# Interface variants of a minibinder against a Nocardia MoaD/ThiS family protein

Target, a MoaD/ThiS family protein from Nocardia: MTTVTFTVPPSWNTETPMTELSCEATTVGEALTWFCDRYPVLQKRFMTDDRRIAAWALVCLNHIDVRTLHGLDTPITHPGSEIQLLAALMGG

Starting minibinder: SQAIKRKLYEMAEKILDILEELQKDPKYMKEFEREFKKFEKVAKKHPEEKLGQTMFRHIRRFGEEFKEEFANQ

A model of the two together, with the target as the first chain:
């Protein structure tokens, strides 16, 4: 397992305080599951109810769009990896 | 640099909202093109912001797909 840190749009902090933005995960999917379990009000902004990445959302691992990698199965192998999230403002 | 990241996020979030409307109604194509051009200028002016480059490619792909889709209808 590797520590990964989330970077989110600044607008998301106005909806919910985010004091925990790091978790241990082996894949992007595991990390996103942790994020959505921790901040469930944010899930619908970038993920479907069945935990797939929403069509317009961007999920990056270290600035690389995971859709160009292995999607949710993309491994997290480097300590200090970063997941960046972007979604529509009205994605709820 | 934090100011630039914040600006890029704000512009990209707005553009993604427009793309959601464009999916339903082609009249939003001009608004999308205007906002995307503004985003492109900021992103290209700051190539050191790697996330901005990834956002640019992500948004450009959807814009090209919608243009082609509407041209075929």
């Amino acid at each position: 397992m590797t520590t990964v840190t989330f970077t989110v749009p600044p607008s998301w902090n106005t909806e919910t305080p985010m004091t925990e933005l790091s978790c241990e995960a082996t894949t992007v999917g595991e990390a996103l599951t942790w994020f959505c379990d921790r901040y469930p009000v944010l899930q619908k902004r970038f993920m479907t109810d069945d935990r797939r990445i929403a069509a317009w959302a961007l999920v990056c691992l270290n600035h690389i769009d995971v859709r160009t990698l292995h999607g949710l199965d993309t491994p997290i192998t480097h300590p200090g990896s970063e997941i960046q999230l972007l979604a529509a403002l009205m994605g709820g | 640099s934090q100011a630039i990241k914040r600006k890029l996020y704000e512009m990209a979030e707005k553009i993604l909202d427009i793309l959601e409307e464009l999916q339903k109604d082609p009249k939003y194509m001009k608004e999308f093109e205007r906002e995307f051009k503004k985003f492109e200028k900021v992103a290209k002016k700051h190539p050191e912001e790697k996330l901005g480059q990834t956002m640019f490619r992500h948004i450009r792909r959807f814009g090209e797909e919608f243009k082609e889709e509407f041209a075929n209808q």

All structures and outcomes described here are computed predictions rather than measurements.

## Mutant 1: E13I and L16I

E13I and L16I alter binder helix 1, where E13 hydrogen-bonds to target S11 and touches P9 and L89, while L16 rests against target L86, A87 and A88. Predicted binding after these edits deteriorates sharply, and the starting design remains the running best. No reliable bound structure emerges. Isoleucine cannot supply the side-chain hydrogen bond, and its branching near the backbone may fit poorly, but either edit could be responsible.

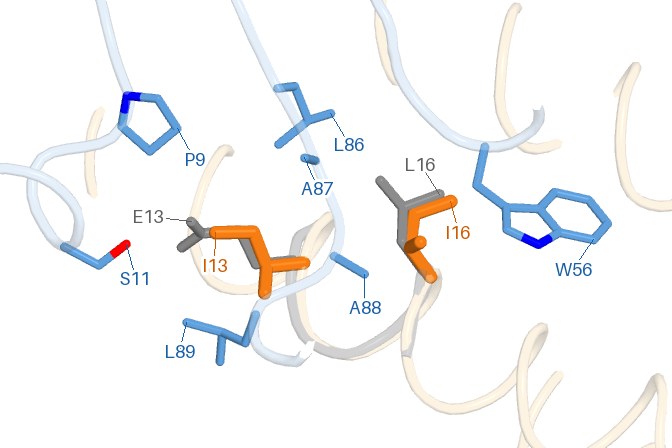
E13I and L16I laid onto the earlier pose near target S11 and L86 to L89, with old side chains gray, new ones orange and target residues blue. The close-ups each come from a single predicted structure, whose polar contacts are dashed; the discussion ignores those that don't recur across predictions.

## Mutant 2: R6N and L19Y

R6N and L19Y replace two helix 1 residues: R6 lies against target P10, and L19 only grazes target W56. In a word, the prediction is better, and this mutant becomes the running best. Y19 now packs against W56, while N6 scarcely reaches P10. Binder T54 and R57 gain hydrogen bonds to target H63, although binder Q23 and T54 lose some packing. Aromatic contact with the tryptophan plausibly helps, but neither edit is tested alone.

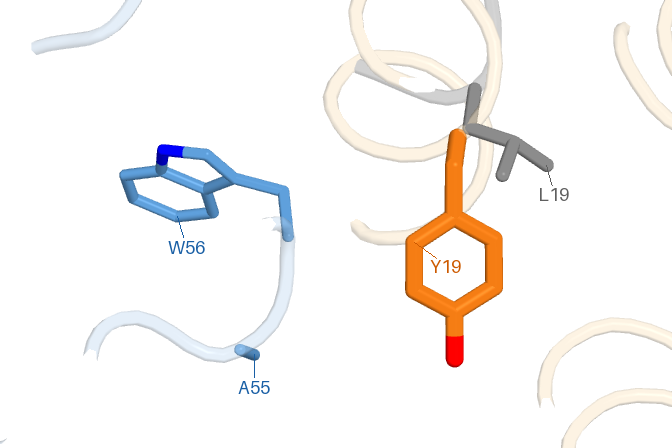
L19Y beside target A55 and W56.

## Mutant 3: E20L

E20L replaces a helix 1 glutamate lying against target W56. Following this edit, the target is expected to be bound better than by the running best, so L20 is carried forward. The leucine touches both W56 and A88 of the target, and binder T54 recovers its packing with target L58 and C60. A hydrocarbon side chain probably suits this nonpolar patch better than a carboxylate, which is costly to remove from water.

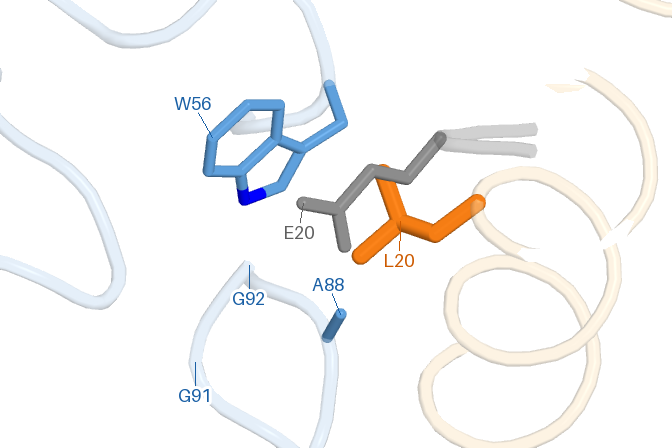
E20L with target W56, A88, G91 and G92.

## Mutant 4: A12V

A12V enlarges a helix 1 alanine that sits against target L86. The binder carrying this edit is predicted to fall far short of the running best, and A12 stays. The mutant has no dependable placement on the target. Helix 1 probably approaches L86 too closely to accommodate valine's extra methyl groups.

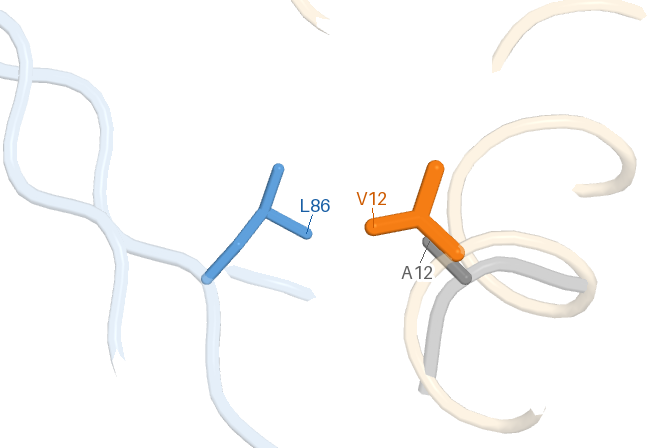
A12V opposite target L86.

## Mutant 5: Y9W and M55I

Y9W changes the helix 1 tyrosine covering target V8, P9 and P10, and M55I changes the helix 3 methionine touching target L86. In this mutant, the modelled association is much weaker than in the running best, and neither edit is kept. W9 additionally reaches target T7 and L86, I55 still meets L86, and binder T54 leaves target L58. These contacts do not readily explain so large a decline.

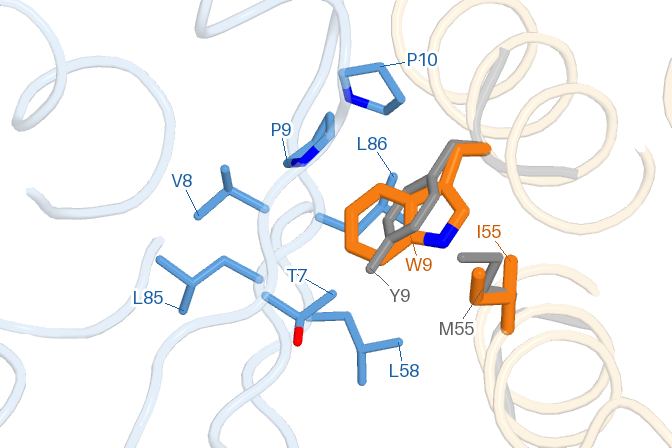
Y9W and M55I among target T7 to P10, L58 and L86.

## Mutant 6: E13D and L51M

E13D shortens the helix 1 glutamate that engages target P9, S11 and L89, while L51M replaces a helix 3 leucine touching target Q84. The computed effect is strongly unfavorable, leaving the running best unchanged. D13 retains only L89, whereas M51 adds target C60 and H63. Aspartate keeps the charge but appears too short to hydrogen-bond with S11, although M51 may share the blame.

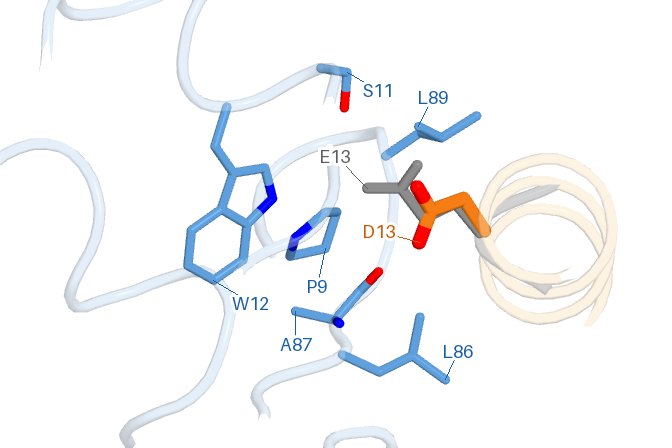
E13D near target P9, S11, W12 and L89.

## Mutant 7: L20F and Q23V

L20F and Q23V both lie in helix 1, where L20 contacts target W56 and A88 and Q23 has no persistent partner. Predicted binding deteriorates greatly relative to the running best, which is retained. F20 keeps W56 but loses A88, and V23 remains unengaged. Binder Y9 gains hydrogen bonds to the target backbone, while binder T54 loses its hold on target L58, C60 and H63. The bulkier ring may shift how the whole binder sits.

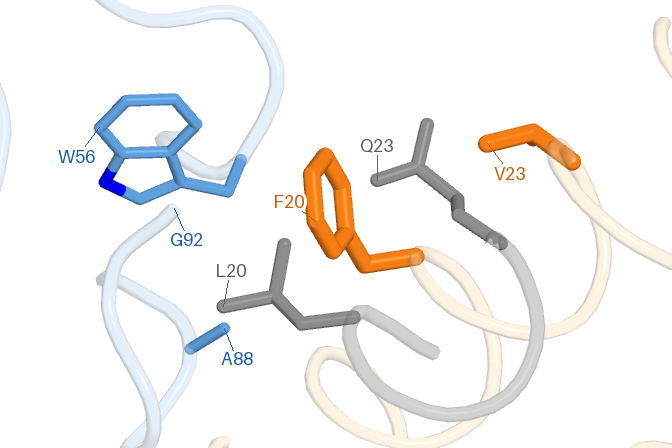
L20F and Q23V with target W56, A88 and G92.

## Mutant 8: N6L and Y9S

N6L and Y9S affect the early part of helix 1, where N6 meets target P10 and Y9 spans target V8 to P10. In short, the predicted result is much worse than the running best, and both edits are dropped. L6 merely brushes P10, and S9 makes only glancing contact with target P9, P10 and L86. Loss of the tyrosine ring, a good partner for prolines, is the likelier cause.

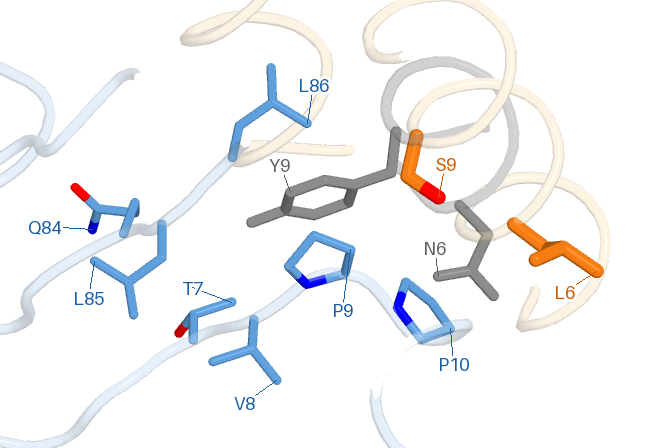
N6L and Y9S alongside target T7 to P10 and L86.

## Mutant 9: L20T and H58I

L20T replaces the helix 1 leucine against target W56 and A88. H58I replaces a helix 3 histidine that touches target L58 and hydrogen-bonds to the W56 backbone. Following these edits, the target is expected to be bound far less well than by the running best, which stands. The complex cannot be modelled with confidence. Threonine offers less nonpolar surface and isoleucine has no polar side-chain group, so both may loosen the interface around W56.

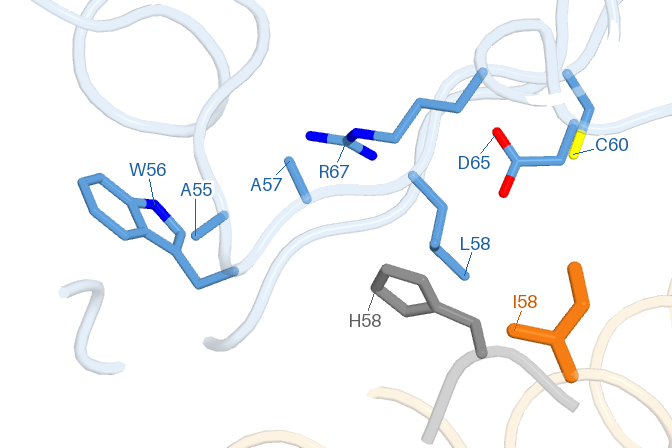
H58I facing target A55, W56, A57 and L58.

## Mutant 10: L16R

L16R puts a charge in helix 1, where leucine contacts target L86, A87 and A88. The binder carrying it underperforms the running best by a wide predicted margin, so L16 stays. R16 meets target W56 and L89 instead, and binder E13 and D17 both lose packing. The long, charged side chain probably cannot settle into the leucine's nonpolar site and disturbs its neighbors.

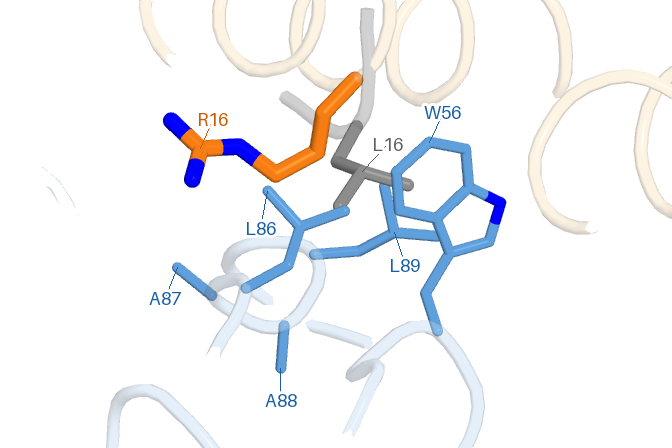
L16R with target W56 and L86 to L89.

## Mutant 11: T54I and F62M

T54I and F62M alter helix 3. T54 touches target L58, C60 and D65 and hydrogen-bonds to the H63 backbone, while F62 contacts target A55 and W56. In this mutant, the modelled association is about as strong as in the running best, which is kept. I54 packs against L58, C60 and H63 without the hydrogen bond, and M62 retains W56. Nonpolar packing may replace that bond, or the edits may offset each other.

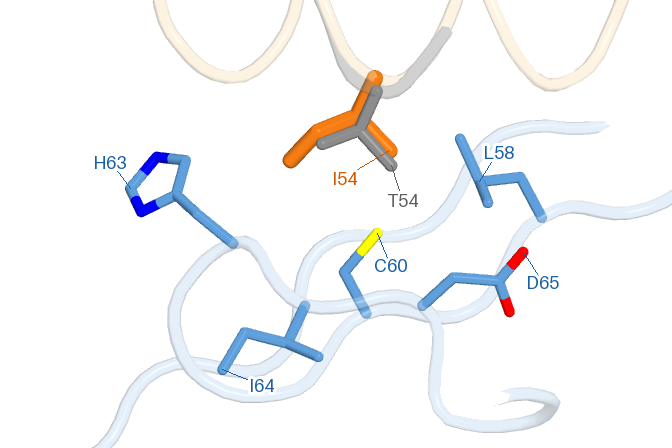
T54I beside target L58, C60, H63 and D65.

## Mutant 12: Y9G and L51Q

Y9G removes the helix 1 ring covering target V8 to P10, and L51Q makes the helix 3 contact with target Q84 polar. The computed effect is highly unfavorable, and the running best stands. No trustworthy binding arrangement is found. Glycine forfeits the ring's packing and tends to destabilize helices, which could account for the result, though a contribution from Q51 cannot be excluded.

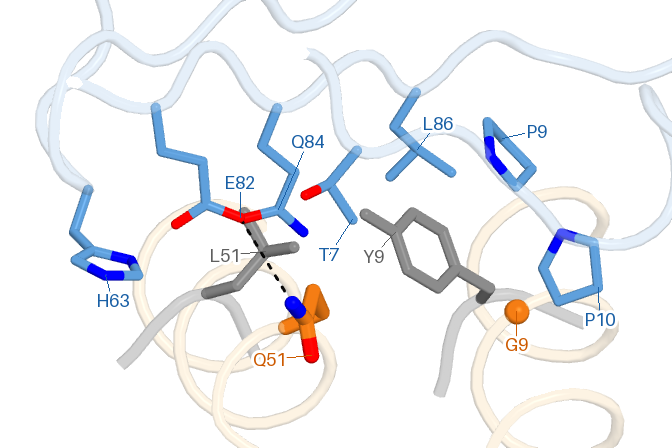
Y9G and L51Q near target P9, P10, H63 and Q84.

## Mutant 13: L16R and D17V

L16R and D17V change adjacent helix 1 residues. L16 lies on target L86 to A88, while D17 contacts target A88 to M90 and hydrogen-bonds to the backbone of L89 and M90. Predicted binding deteriorates severely against the running best, and neither edit is kept. R16 touches only L89, V17 has no lasting contact, and binder E13 loses its bond to target S11. Binder K5 gains a salt bridge with target E82, apparently too little to compensate. Because L16R alone is already damaging, the effect of D17V is unresolved.

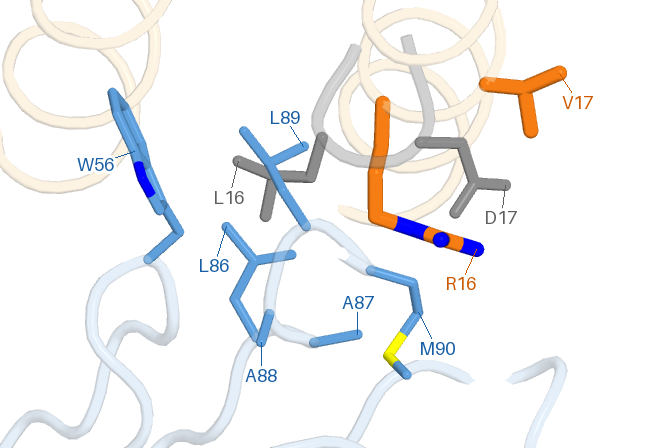
L16R and D17V with target W56 and L86 to M90.

## Mutant 14: D17Y and K50A

D17Y replaces the helix 1 aspartate bonded to the backbone of target L89 and M90, and K50A trims a helix 3 lysine resting on target H63. Put briefly, the prediction is far worse than for the running best, so both are discarded. Y17 still touches L89 and M90 but without the hydrogen bonds, and A50 hardly reaches H63. Binder H58 also loses its bond to target W56, despite new bonds elsewhere. A compact carboxylate probably suits this loop's backbone better than a ring, although K50A may contribute.

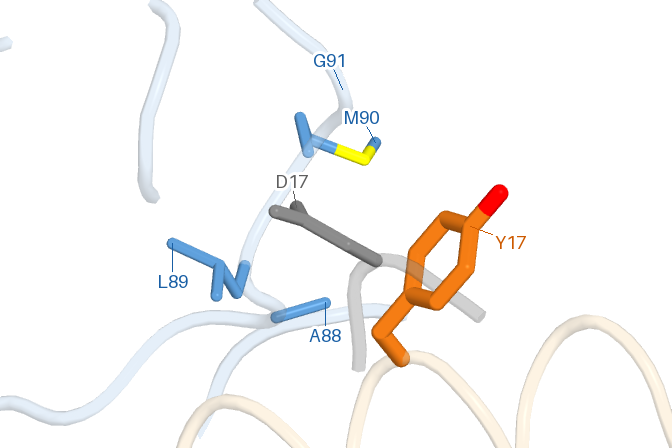
D17Y against target A88, L89, M90 and G91.

## Mutant 15: F62L and F70M

F62L and F70M replace two helix 3 phenylalanines: F62 contacts target A55 and W56, whereas F70 has no regular target contact. Following these edits, the target is expected to be bound better than by the running best, and both are carried forward. L62 only skims A55 and W56, and M70 remains unengaged. However, binder Y19 packs more steadily against W56, and binder H58 gains a hydrogen bond to the backbone of target A57. A smaller residue at position 62 may let these neighbors settle, but F70M is not separated from it, and F62M gives no net gain alongside T54I.

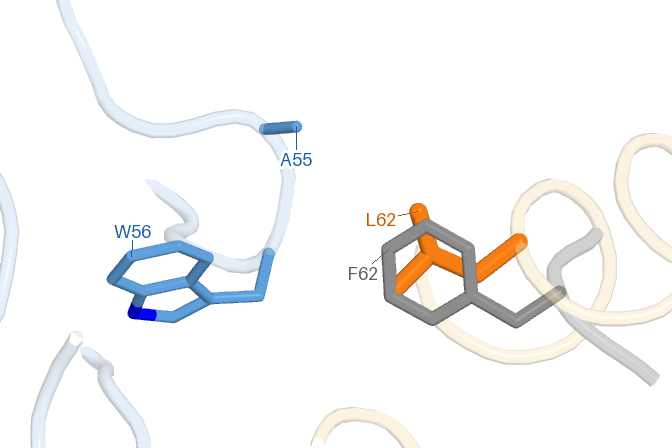
F62L next to target A55 and W56.

## Mutant 16: L20V and H58Y

L20V shortens the helix 1 leucine touching target W56 and A88. H58Y replaces the helix 3 histidine that contacts target L58 and bonds to the backbone of W56 and A57. The binder carrying both roughly matches the running best in predicted binding and does not replace it. V20 keeps only W56, and binder Y19 loses that contact. Y58 hydrogen-bonds to the backbone of target A55 and A57 and packs against A57 and L58, possibly balancing the lost packing.

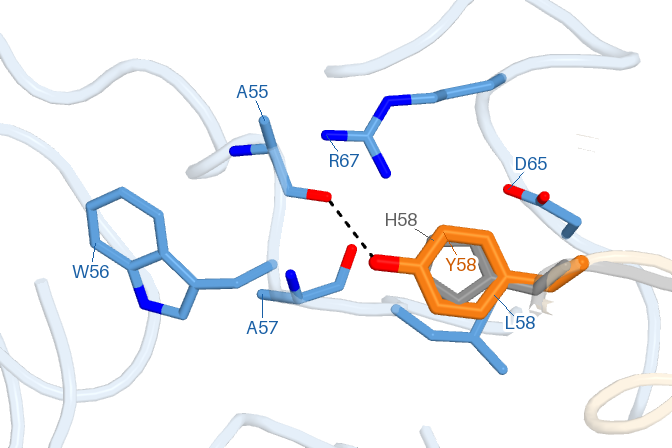
H58Y with target A55 to L58, D65 and R67.

## What the target favors

The best design overall is mutant 15, which carries R6N, L19Y, E20L, F62L and F70M. Its interface is confidently modelled, and its predicted binding is far better than that of the starting design.

Final sequence: SQAIKNKLYEMAEKILDIYLELQKDPKYMKEFEREFKKFEKVAKKHPEEKLGQTMFRHIRRLGEEFKEEMANQ

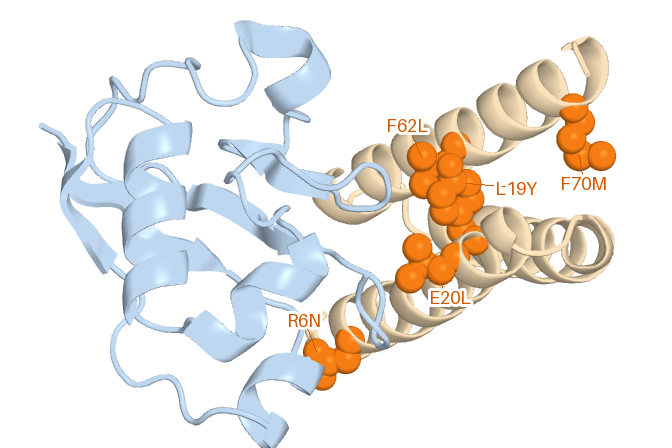
The whole final complex, with the target pale blue, the binder pale orange and side chains that differ from the start as orange spheres.

The predictions favor a closely fitted helix 1: tyrosine at position 9 over target P9 and P10, a small alanine at 12 against target L86, and leucine at 16 along target L86 to A88. Binder E13 reaches target S11, and binder D17 bonds to the backbone of target L89 and M90. Around target W56, leucine is preferred to glutamate at binder position 20, with Y19 alongside. Single edits support the preferences at 12, 16 and 20, while the others rest on paired edits.

Helix 3 appears more tolerant, accepting threonine or isoleucine at 54, a hydrogen-bonding ring at 58 and leucine at 62 in the combinations tried. The predictions argue against added bulk at 12 and arginine at 16 and, less directly, against removing the ring at 9, shortening E13, giving up the hydrogen bonds of D17 or placing phenylalanine at 20.